Antibody recognition of L antigen family member 3

A phenylalanine at the end of a helix was the landmark of this site on L antigen family member 3, from Old World monkeys (Cercopithecidae). The starting antibody Fv surrounded its ring with residues from all three heavy-chain CDRs.

Target sequence: MRDADADAGGGADGGAGTLSVPFPTPLEAEIAHGSLVPDAEPHQRVVGKDLTVSGRILAIRWKAEDCRLLRISVINFLDHLSLVVRTMQRFGPPVSR

Starting Fv: VH: QVQLVQSGGGLVKPGGSLRLSCAASGFTFSRYPMSWIRQAPGKGLEWVSDINPAGIKIEYADFVKGRLTISRDNVKNSMYLHMNSLRVEDTAVYYCARVEFAPDVWGQGTLVTVSA VL: EIVMTQSPGTLSLSPGETATLSCRASQMDDDAISAWYQQRRGQAPRLLIYGDYYRDTDTPDRFRGSGSGTDFILTISRLEPEDFAVYYCQYQTTTSMTFGQGTKLEIK

Structure prediction before any mutation:
């Protein structure tokens, strides 16, 4: 994490995080993005989550006023991401031979 | 508006052949895996086959290998089950289904009856 | 091959009660995805729950999934008349998909 603890004006327990997830193809990154964007964020007012796709990379950025809520959001996202990845492994791209 | 409409089916004698069709609308068909699932009268659900979006990665249940062939036509937004060497125990309602994380959209079902 | 076993076979309850349906996979697969389906008489199955606890888009909040490892539970709170149907669990591996034998939820 590059930007973790720089919070000059925020709450004492605030934080930030990023994650970059490479996919084998741009189409798979787009599919993953579509599956993950609709996720409800139970504490949307205090946890920001932004998902973007650039080529084969799905990028996630978090910012939160409360590190406990940040951790919960990250864990929930990783759980859902695992589901996306397992689905892709089952139906995998036959592109590379 | 997301919809799968099935056709084909009917009565055939043992050893016969049949082709089931499943037409998709209301979503980008070529982006989704598809599945066939069957249900014998009065019985539970039984998976038959899966096909990936590109139509290249295909899996079959052990009981149907060699007799049933799944295919898809992404131009016509349709999936097929080609059934050969049919047996009485293949009598069932056959459902097509779209798969996201699991079969989430189902067709109405097509009855196949195999009887002498 | 993985076998899914549901219990009970039949569950008799009244509207307003809470139903608890159980499902067990015969072996664990770390890459598998679980799911639950409802089938009303004369209808195609309908997805309720996937990935142990995620509700499908049209699934009411009174349906809740949970599970760990090989044991999966569907809980239906405040039963409505339309909830009396057959329920199937499912386990999808990288190469296969297996359904349980079903639990019939019938009105007492």
């Amino acid at each position: 994490m590059r930007d973790a603890d720089a919070d000059a004006g925020g709450g004492a327990d605030g934080g930030a995080g990023t994650l970059s997830v490479p996919f084998p193809t741009p189409l798979e990154a787009e599919i993953a993005h579509g599956s993950l964007v609709p996720d409800a964020e139970p504490h949307q007012r205090v946890v920001g989550k932004d998902l973007t796709v650039s080529g084969r990379i799905l990028a996630i950025r978090w910012k939160a006023e409360d590190c406990r809520l940040l951790r919960i959001s990250v864990i929930n996202f990783l759980d859902h991401l695992s589901l996306v990845v397992r689905t892709m492994q089952r139906f995998g791209p036959p592109v590379s031979r | 508006q997301v919809q799968l409409v099935q056709s084909g089916g009917g009565l055939v004698k043992p050893g016969g052949s049949l082709r089931l069709s499943c037409a998709a609308s209301g979503f980008t068909f070529s982006r989704y895996p598809m599945s066939w699932i069957r249900q014998a009268p009065g019985k539970g659900l039984e998976w038959v086959s899966d096909i990936n979006p590109a139509g290249i990665k295909i899996e079959y249940a052990d009981f149907v290998k060699g007799r049933l062939t799944i295919s898809r036509d992404n131009v016509k937004n349709s999936m097929y089950l080609h059934m050969n060497s049919l047996r009485v125990e293949d009598t069932a309602v056959y459902y097509c289904a779209r798969v996201e994380f699991a079969p989430d959209v189902w067709g109405q079902g097509t009855l196949v009856t195999v009887s002498a | 091959e993985i076998v899914m076993t549901q219990s009970p076979g039949t569950l008799s309850l009244s509207p307003g009660e809470t139903a608890t349906l159980s499902c067990r996979a015969s072996q664990m697969d770390d890459d598998a995805i679980s799911a639950w389906y409802q089938q009303r008489r004369g209808q195609a199955p309908r997805l309720l729950i996937y990935g142990d606890y995620y509700r499908d888009t049209d699934t009411p909040d009174r349906f809740r999934g949970s599970g760990s490892g090989t044991d999966f539970i569907l809980t239906i709170s405040r039963l409505e008349p339309e909830d009396f149907a057959v329920y199937y669990c499912q386990y999808q591996t990288t190469t296969s998909m297996t359904f349980g034998q079903g639990t019939k939820l019938e009105i007492k």

All structures, and every gain, loss or tie described here, were computed rather than measured. Numbering is sequential along each chain. Antibody residues are marked heavy or light, and unmarked residues are the target's.

The heavy chain enclosed Phe91, while the light chain lay along the helix from Asp79 to Arg90. Each variant was built on the working design, the best so far, and compared with it.

1. Heavy V99I, light Y54N and light T93N together left predicted affinity about the same. Heavy Ile99 touched Phe91 as valine had. Light Asn54 traded the tyrosine's Asp79 hydrogen bond and packing for a hydrogen bond to His80, and light Asn93 bonded to Arg90 through its backbone. The mutations were not kept.

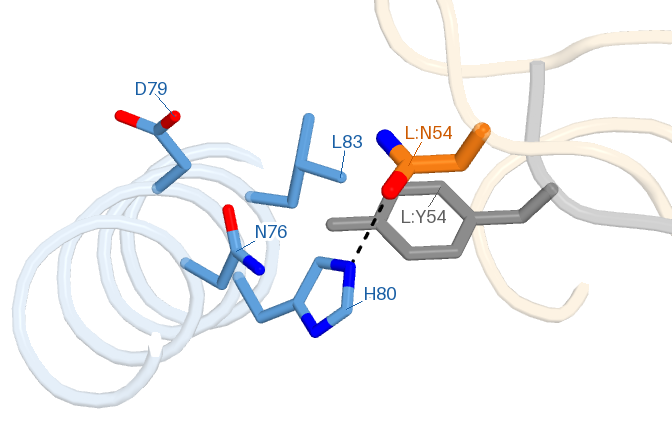
Light Y54N near Asp79, His80 and Leu83, with the old side chain gray, the new one orange and target residues blue. Each close-up shows one of several predicted models, with close polar atoms joined by dashes; the description keeps to bonds found in a majority of the models.

2. With light Y54V alone, predicted affinity again held level, and tyrosine stayed. Valine in this CDR-L2 position lost the Asp79 hydrogen bond and only grazed Leu83, while heavy Ala54 picked up Val95. The tyrosine's contacts therefore seemed dispensable.

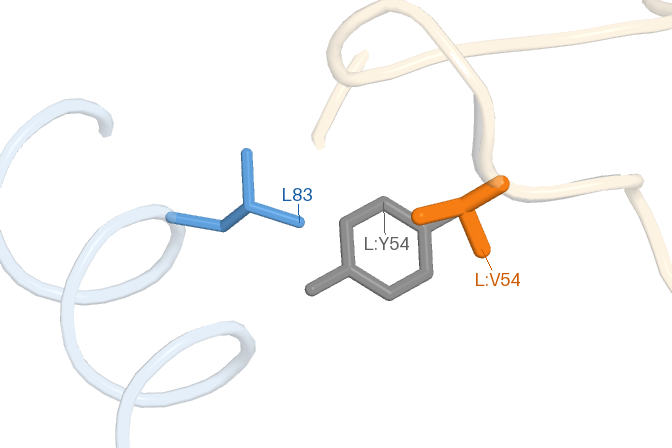
Light Y54V near Leu83, with the old binder laid onto the new pose.

3. Heavy F101L lowered predicted affinity and was discarded. In CDR-H3, phenylalanine had rested against His80, Leu83 and Val84, whereas leucine reached only Val84. A flat ring probably suited this helix face better than a branched aliphatic chain.

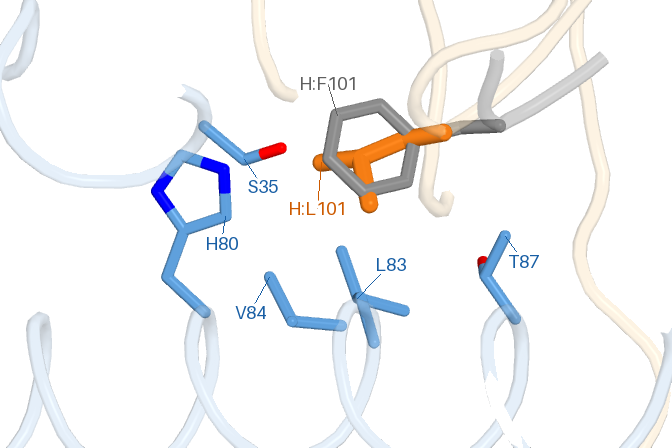
Heavy F101L near His80, Leu83 and Val84.

4. The variant with heavy R31T, light I33L and light T93D came out behind in the prediction and was dropped. It could not be placed reliably on the target, so its contacts explained nothing. Heavy Arg31 had formed a salt bridge with Glu30, and light Ile33 had lain against Leu83 and Arg86, but no single mutation could be blamed.

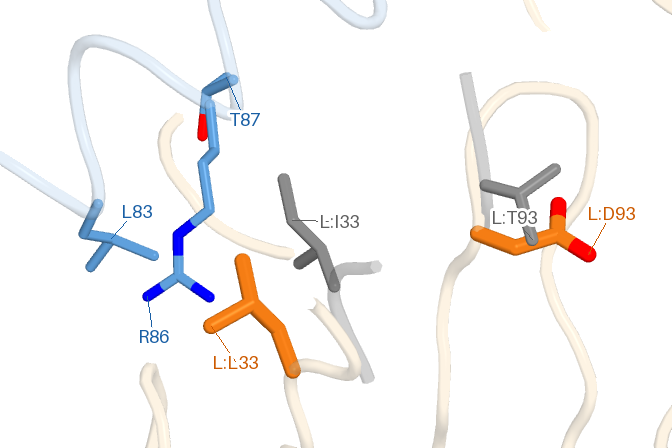
Light I33L and T93D near Leu83, Arg86 and Thr87.

5. Heavy V99F raised predicted affinity and entered the working design. The larger CDR-H3 side chain kept the contact with Phe91 and added Thr87, plausibly filling space that valine, and isoleucine in variant 1, had left open. The backbone hydrogen bond to Arg86 passed from light Ala32 to light Asp31.

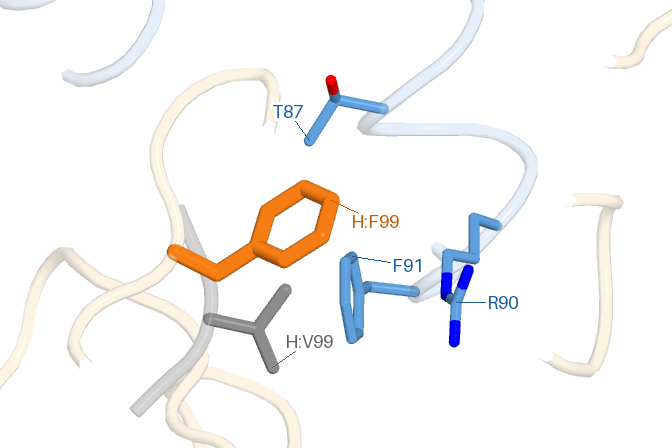
Heavy V99F near Thr87, Arg90 and Phe91.

6. After heavy I56T, predicted affinity fell, so isoleucine remained. This CDR-H2 residue had only brushed Pro94, and threonine made no lasting contact. Elsewhere, heavy Glu100 lost its hold on Ser35. A nonpolar side chain may have been preferable beside this proline-rich loop, although so slight a contact hardly explained the fall.

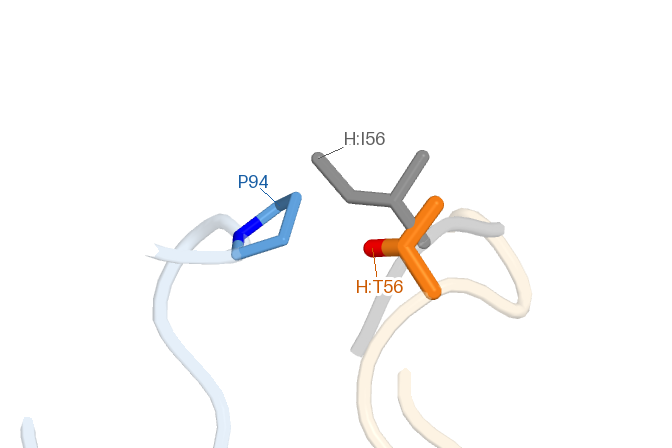
Heavy I56T near Pro94.

7. Heavy P53Y made the antibody more likely to bind, by the model, and was retained. Proline had made no consistent contact from CDR-H2, but tyrosine reached Ile31, Phe91 and Pro94. Its ring apparently covered a nonpolar patch where two helices and the loop came together.

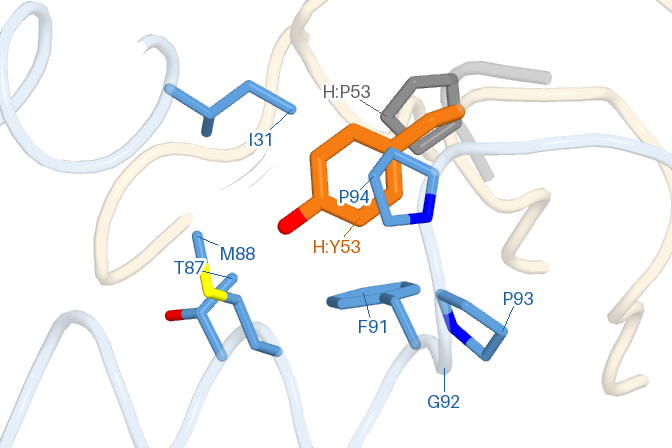
Heavy P53Y near Ile31, Phe91 and Pro94.

8. For heavy P33Y, predicted affinity was far lower, and proline was kept. That CDR-H1 proline had sat against Phe91. The antibody now took a different pose, with the tyrosine hydrogen-bonded to Asp79, suggesting that the original arrangement had no room for a large ring here.

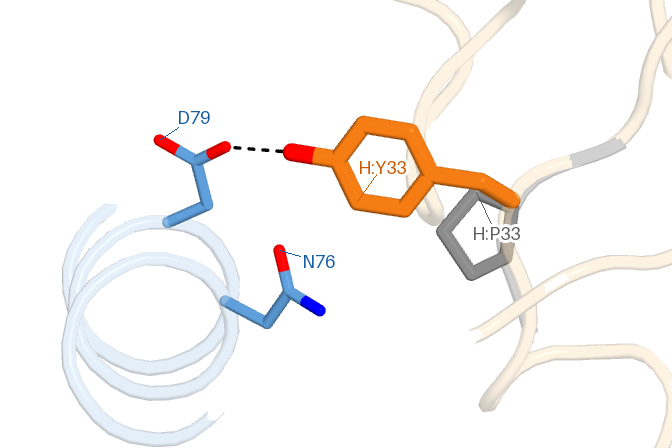
Heavy P33Y near Asn76 and Asp79, with the old binder laid onto the new pose.

9. Combining heavy I56V, light Y50V and light Y53W made little difference to predicted affinity, and none was adopted. Heavy Val56 loosened a contact with Ser96. In the framework, light Val50 gave up the tyrosine's His80 hydrogen bond and most of its packing. Light Trp53 spread across Asp79, His80 and Leu83, perhaps compensating for the missing ring.

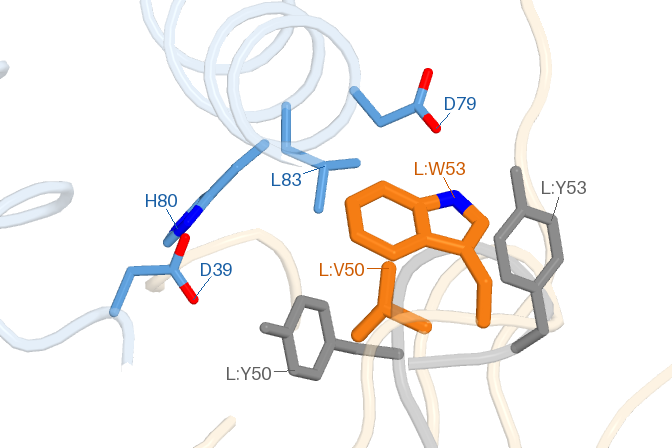
Light Y53W and Y50V near Asp79, His80 and Leu83.

10. Heavy Y32F left predicted affinity essentially unchanged and was set aside. Neither ring engaged the target steadily from this CDR-H1 position, so removing the hydroxyl broke no interface bond.

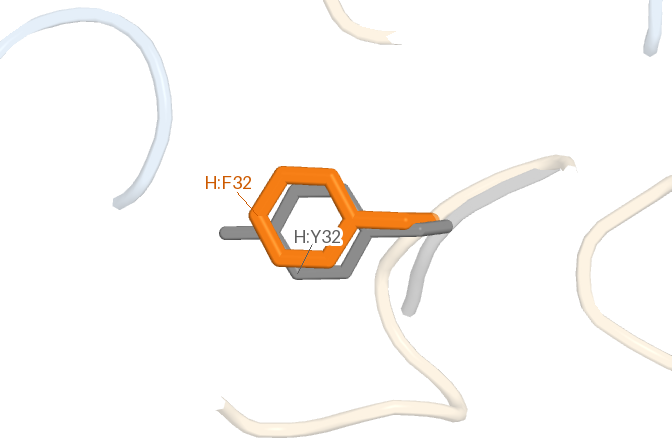
Heavy Y32F, with no target residue close enough to be drawn.

11. Predicted affinity increased with heavy R31L, heavy E100K and light D30S, and all three were carried forward. Heavy Leu31 replaced the Glu30 salt bridge with packing against Glu30 and Ile31, while light Ser30 remained clear of the target. In CDR-H3, heavy Lys100 lost the glutamate's hydrogen bond to Ser35 but formed a salt bridge with Asp39. Heavy Arg98 and heavy Val2 also reached Asp39, and heavy Tyr32 bonded to the Gly34 backbone. Reversing the charge near an acidic residue was a plausible cause, though it was not tested alone.

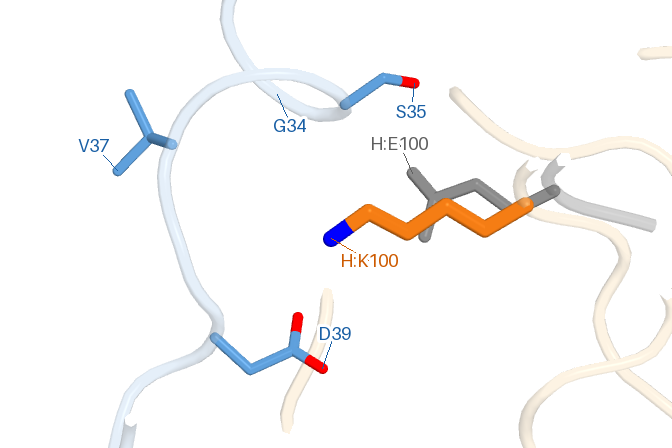
Heavy E100K near Ser35, Val37 and Asp39.

12. Heavy L31P, heavy F101M and light S96N sharply decreased predicted affinity and were rejected. Heavy Pro31 kept Ile31 but lost Glu30, heavy Met101 exchanged Ser35 for Thr87, and light Asn96 gained a backbone hydrogen bond to Arg90. Heavy Val2 and heavy Arg98 let go of Asp39, and the bond to Gly34 disappeared. Proline may have distorted CDR-H1, or the lost ring may have mattered, but the effects could not be separated.

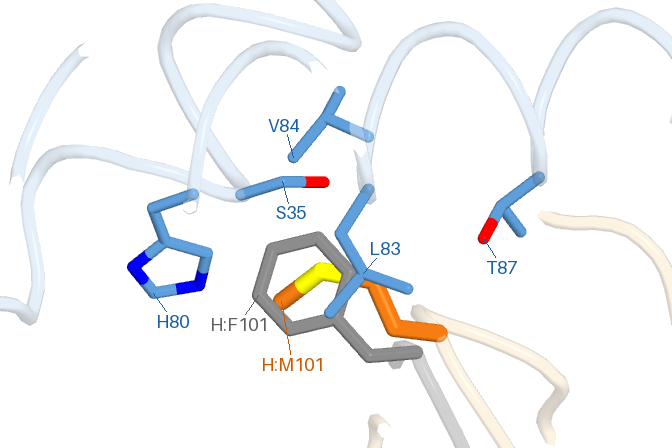
Heavy F101M near Ser35, His80, Leu83, Val84 and Thr87.

13. Light Q92A came out even in the prediction, and glutamine stayed. Alanine could not reproduce the hydrogen bond from CDR-L3 to Arg90, and contacts with Arg86 rearranged. That bond apparently contributed little, as is common where water competes for polar groups.

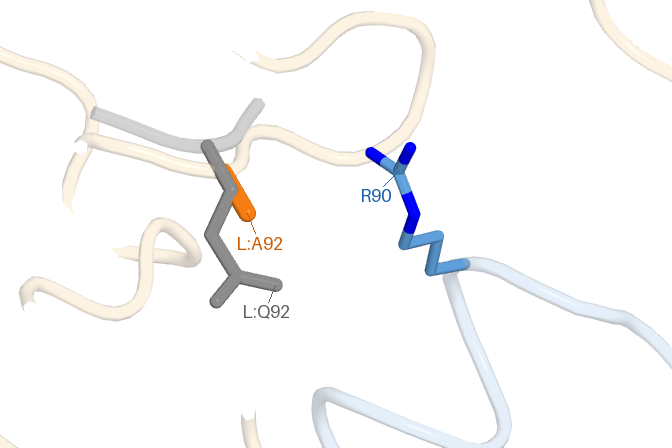
Light Q92A near Arg90.

14. With heavy Y32F, G55S and F101H, predicted affinity rose, and this variant became the working design. Heavy Phe32 lay against Gly34 and Ser35 in place of the tyrosine's hydrogen bond, while heavy Ser55 made no stable contact. Heavy His101 gave up His80 and Val84, kept Ser35 and Leu83, and hydrogen-bonded to the Ser35 backbone. Heavy Lys100 added a bond to the Val37 backbone. Histidine offered both a flat ring and polar nitrogens, which may have helped, but the credit belonged to the set.

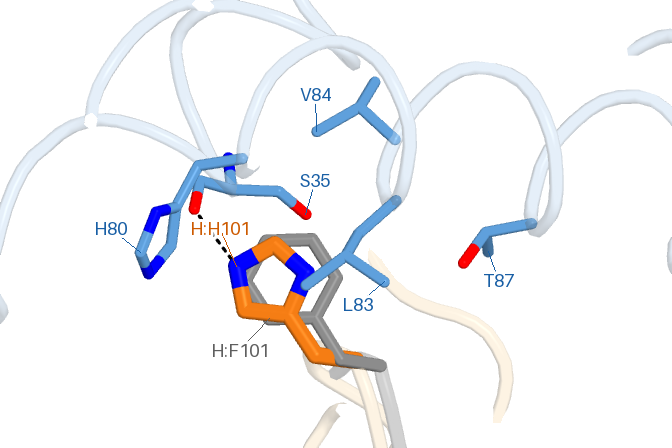
Heavy F101H near Ser35, His80, Leu83 and Val84.

15. The variant carrying heavy L31P, D50W and Y53R was far less likely to bind, by the model, and was not kept. The pose shifted, and heavy Pro31 exchanged Glu30 for Leu27. In CDR-H2, heavy Trp50 still touched Phe91 but lacked the aspartate's salt bridge with Arg90, while heavy Arg53 left Ile31 and paired with Glu28. Heavy Phe32 slipped off Gly34 and Ser35. Any of the three mutations could have been responsible.

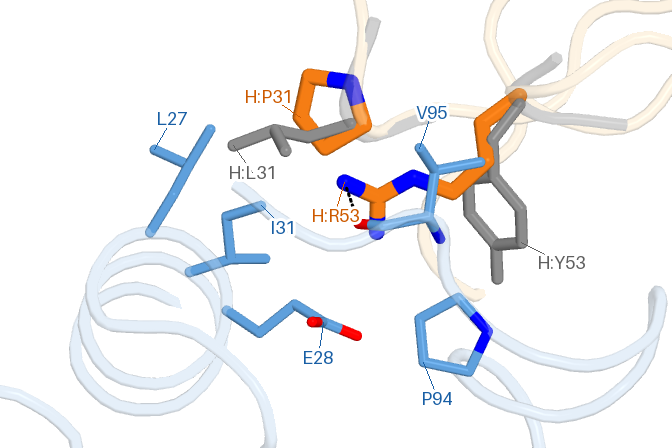
Heavy Y53R and L31P near Leu27, Glu28, Ile31 and Pro94, with the old binder laid onto the new pose.

Variant 14 was the best overall, with a confidently modelled interface and far higher predicted affinity than the starting Fv. It carried heavy R31L, Y32F, P53Y, G55S, V99F, E100K and F101H, together with light D30S.

Final Fv: VH: QVQLVQSGGGLVKPGGSLRLSCAASGFTFSLFPMSWIRQAPGKGLEWVSDINYASIKIEYADFVKGRLTISRDNVKNSMYLHMNSLRVEDTAVYYCARFKHAPDVWGQGTLVTVSA VL: EIVMTQSPGTLSLSPGETATLSCRASQMDSDAISAWYQQRRGQAPRLLIYGDYYRDTDTPDRFRGSGSGTDFILTISRLEPEDFAVYYCQYQTTTSMTFGQGTKLEIK

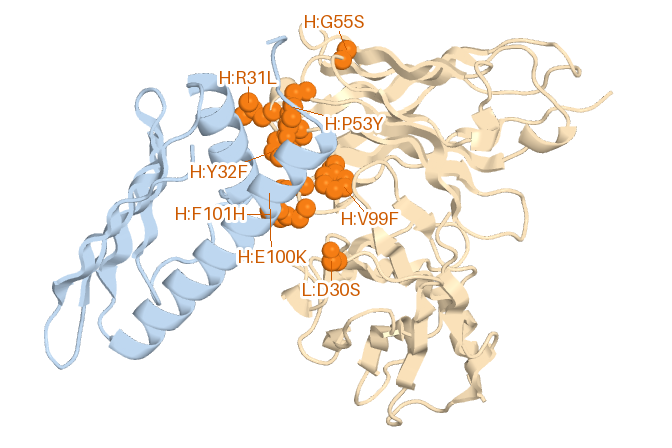
The final complex, with the target pale blue, the binder pale orange and side chains that differ from the start as orange spheres.

The predictions favored a heavy chain fitted closely around Phe91 and its nonpolar neighbors. The clearest preferences, each from a single mutation, were phenylalanine at heavy 99 against Thr87 and Phe91, tyrosine at heavy 53 against Ile31 and Pro94, and a compact proline at heavy 33. They also favored a nonpolar residue at heavy 56 and a ring at heavy 101. With support only from combined mutations, they pointed to lysine at heavy 100 facing Asp39, histidine at heavy 101 beside Ser35, and nonpolar side chains at heavy 31 and 32. Light 54 and 92 tolerated losing their hydrogen bonds.

The changes to avoid, by the model, were tyrosine at heavy 33, threonine at heavy 56 and leucine at heavy 101. Proline at heavy 31 was also suspect, having appeared in two large predicted losses, though never alone.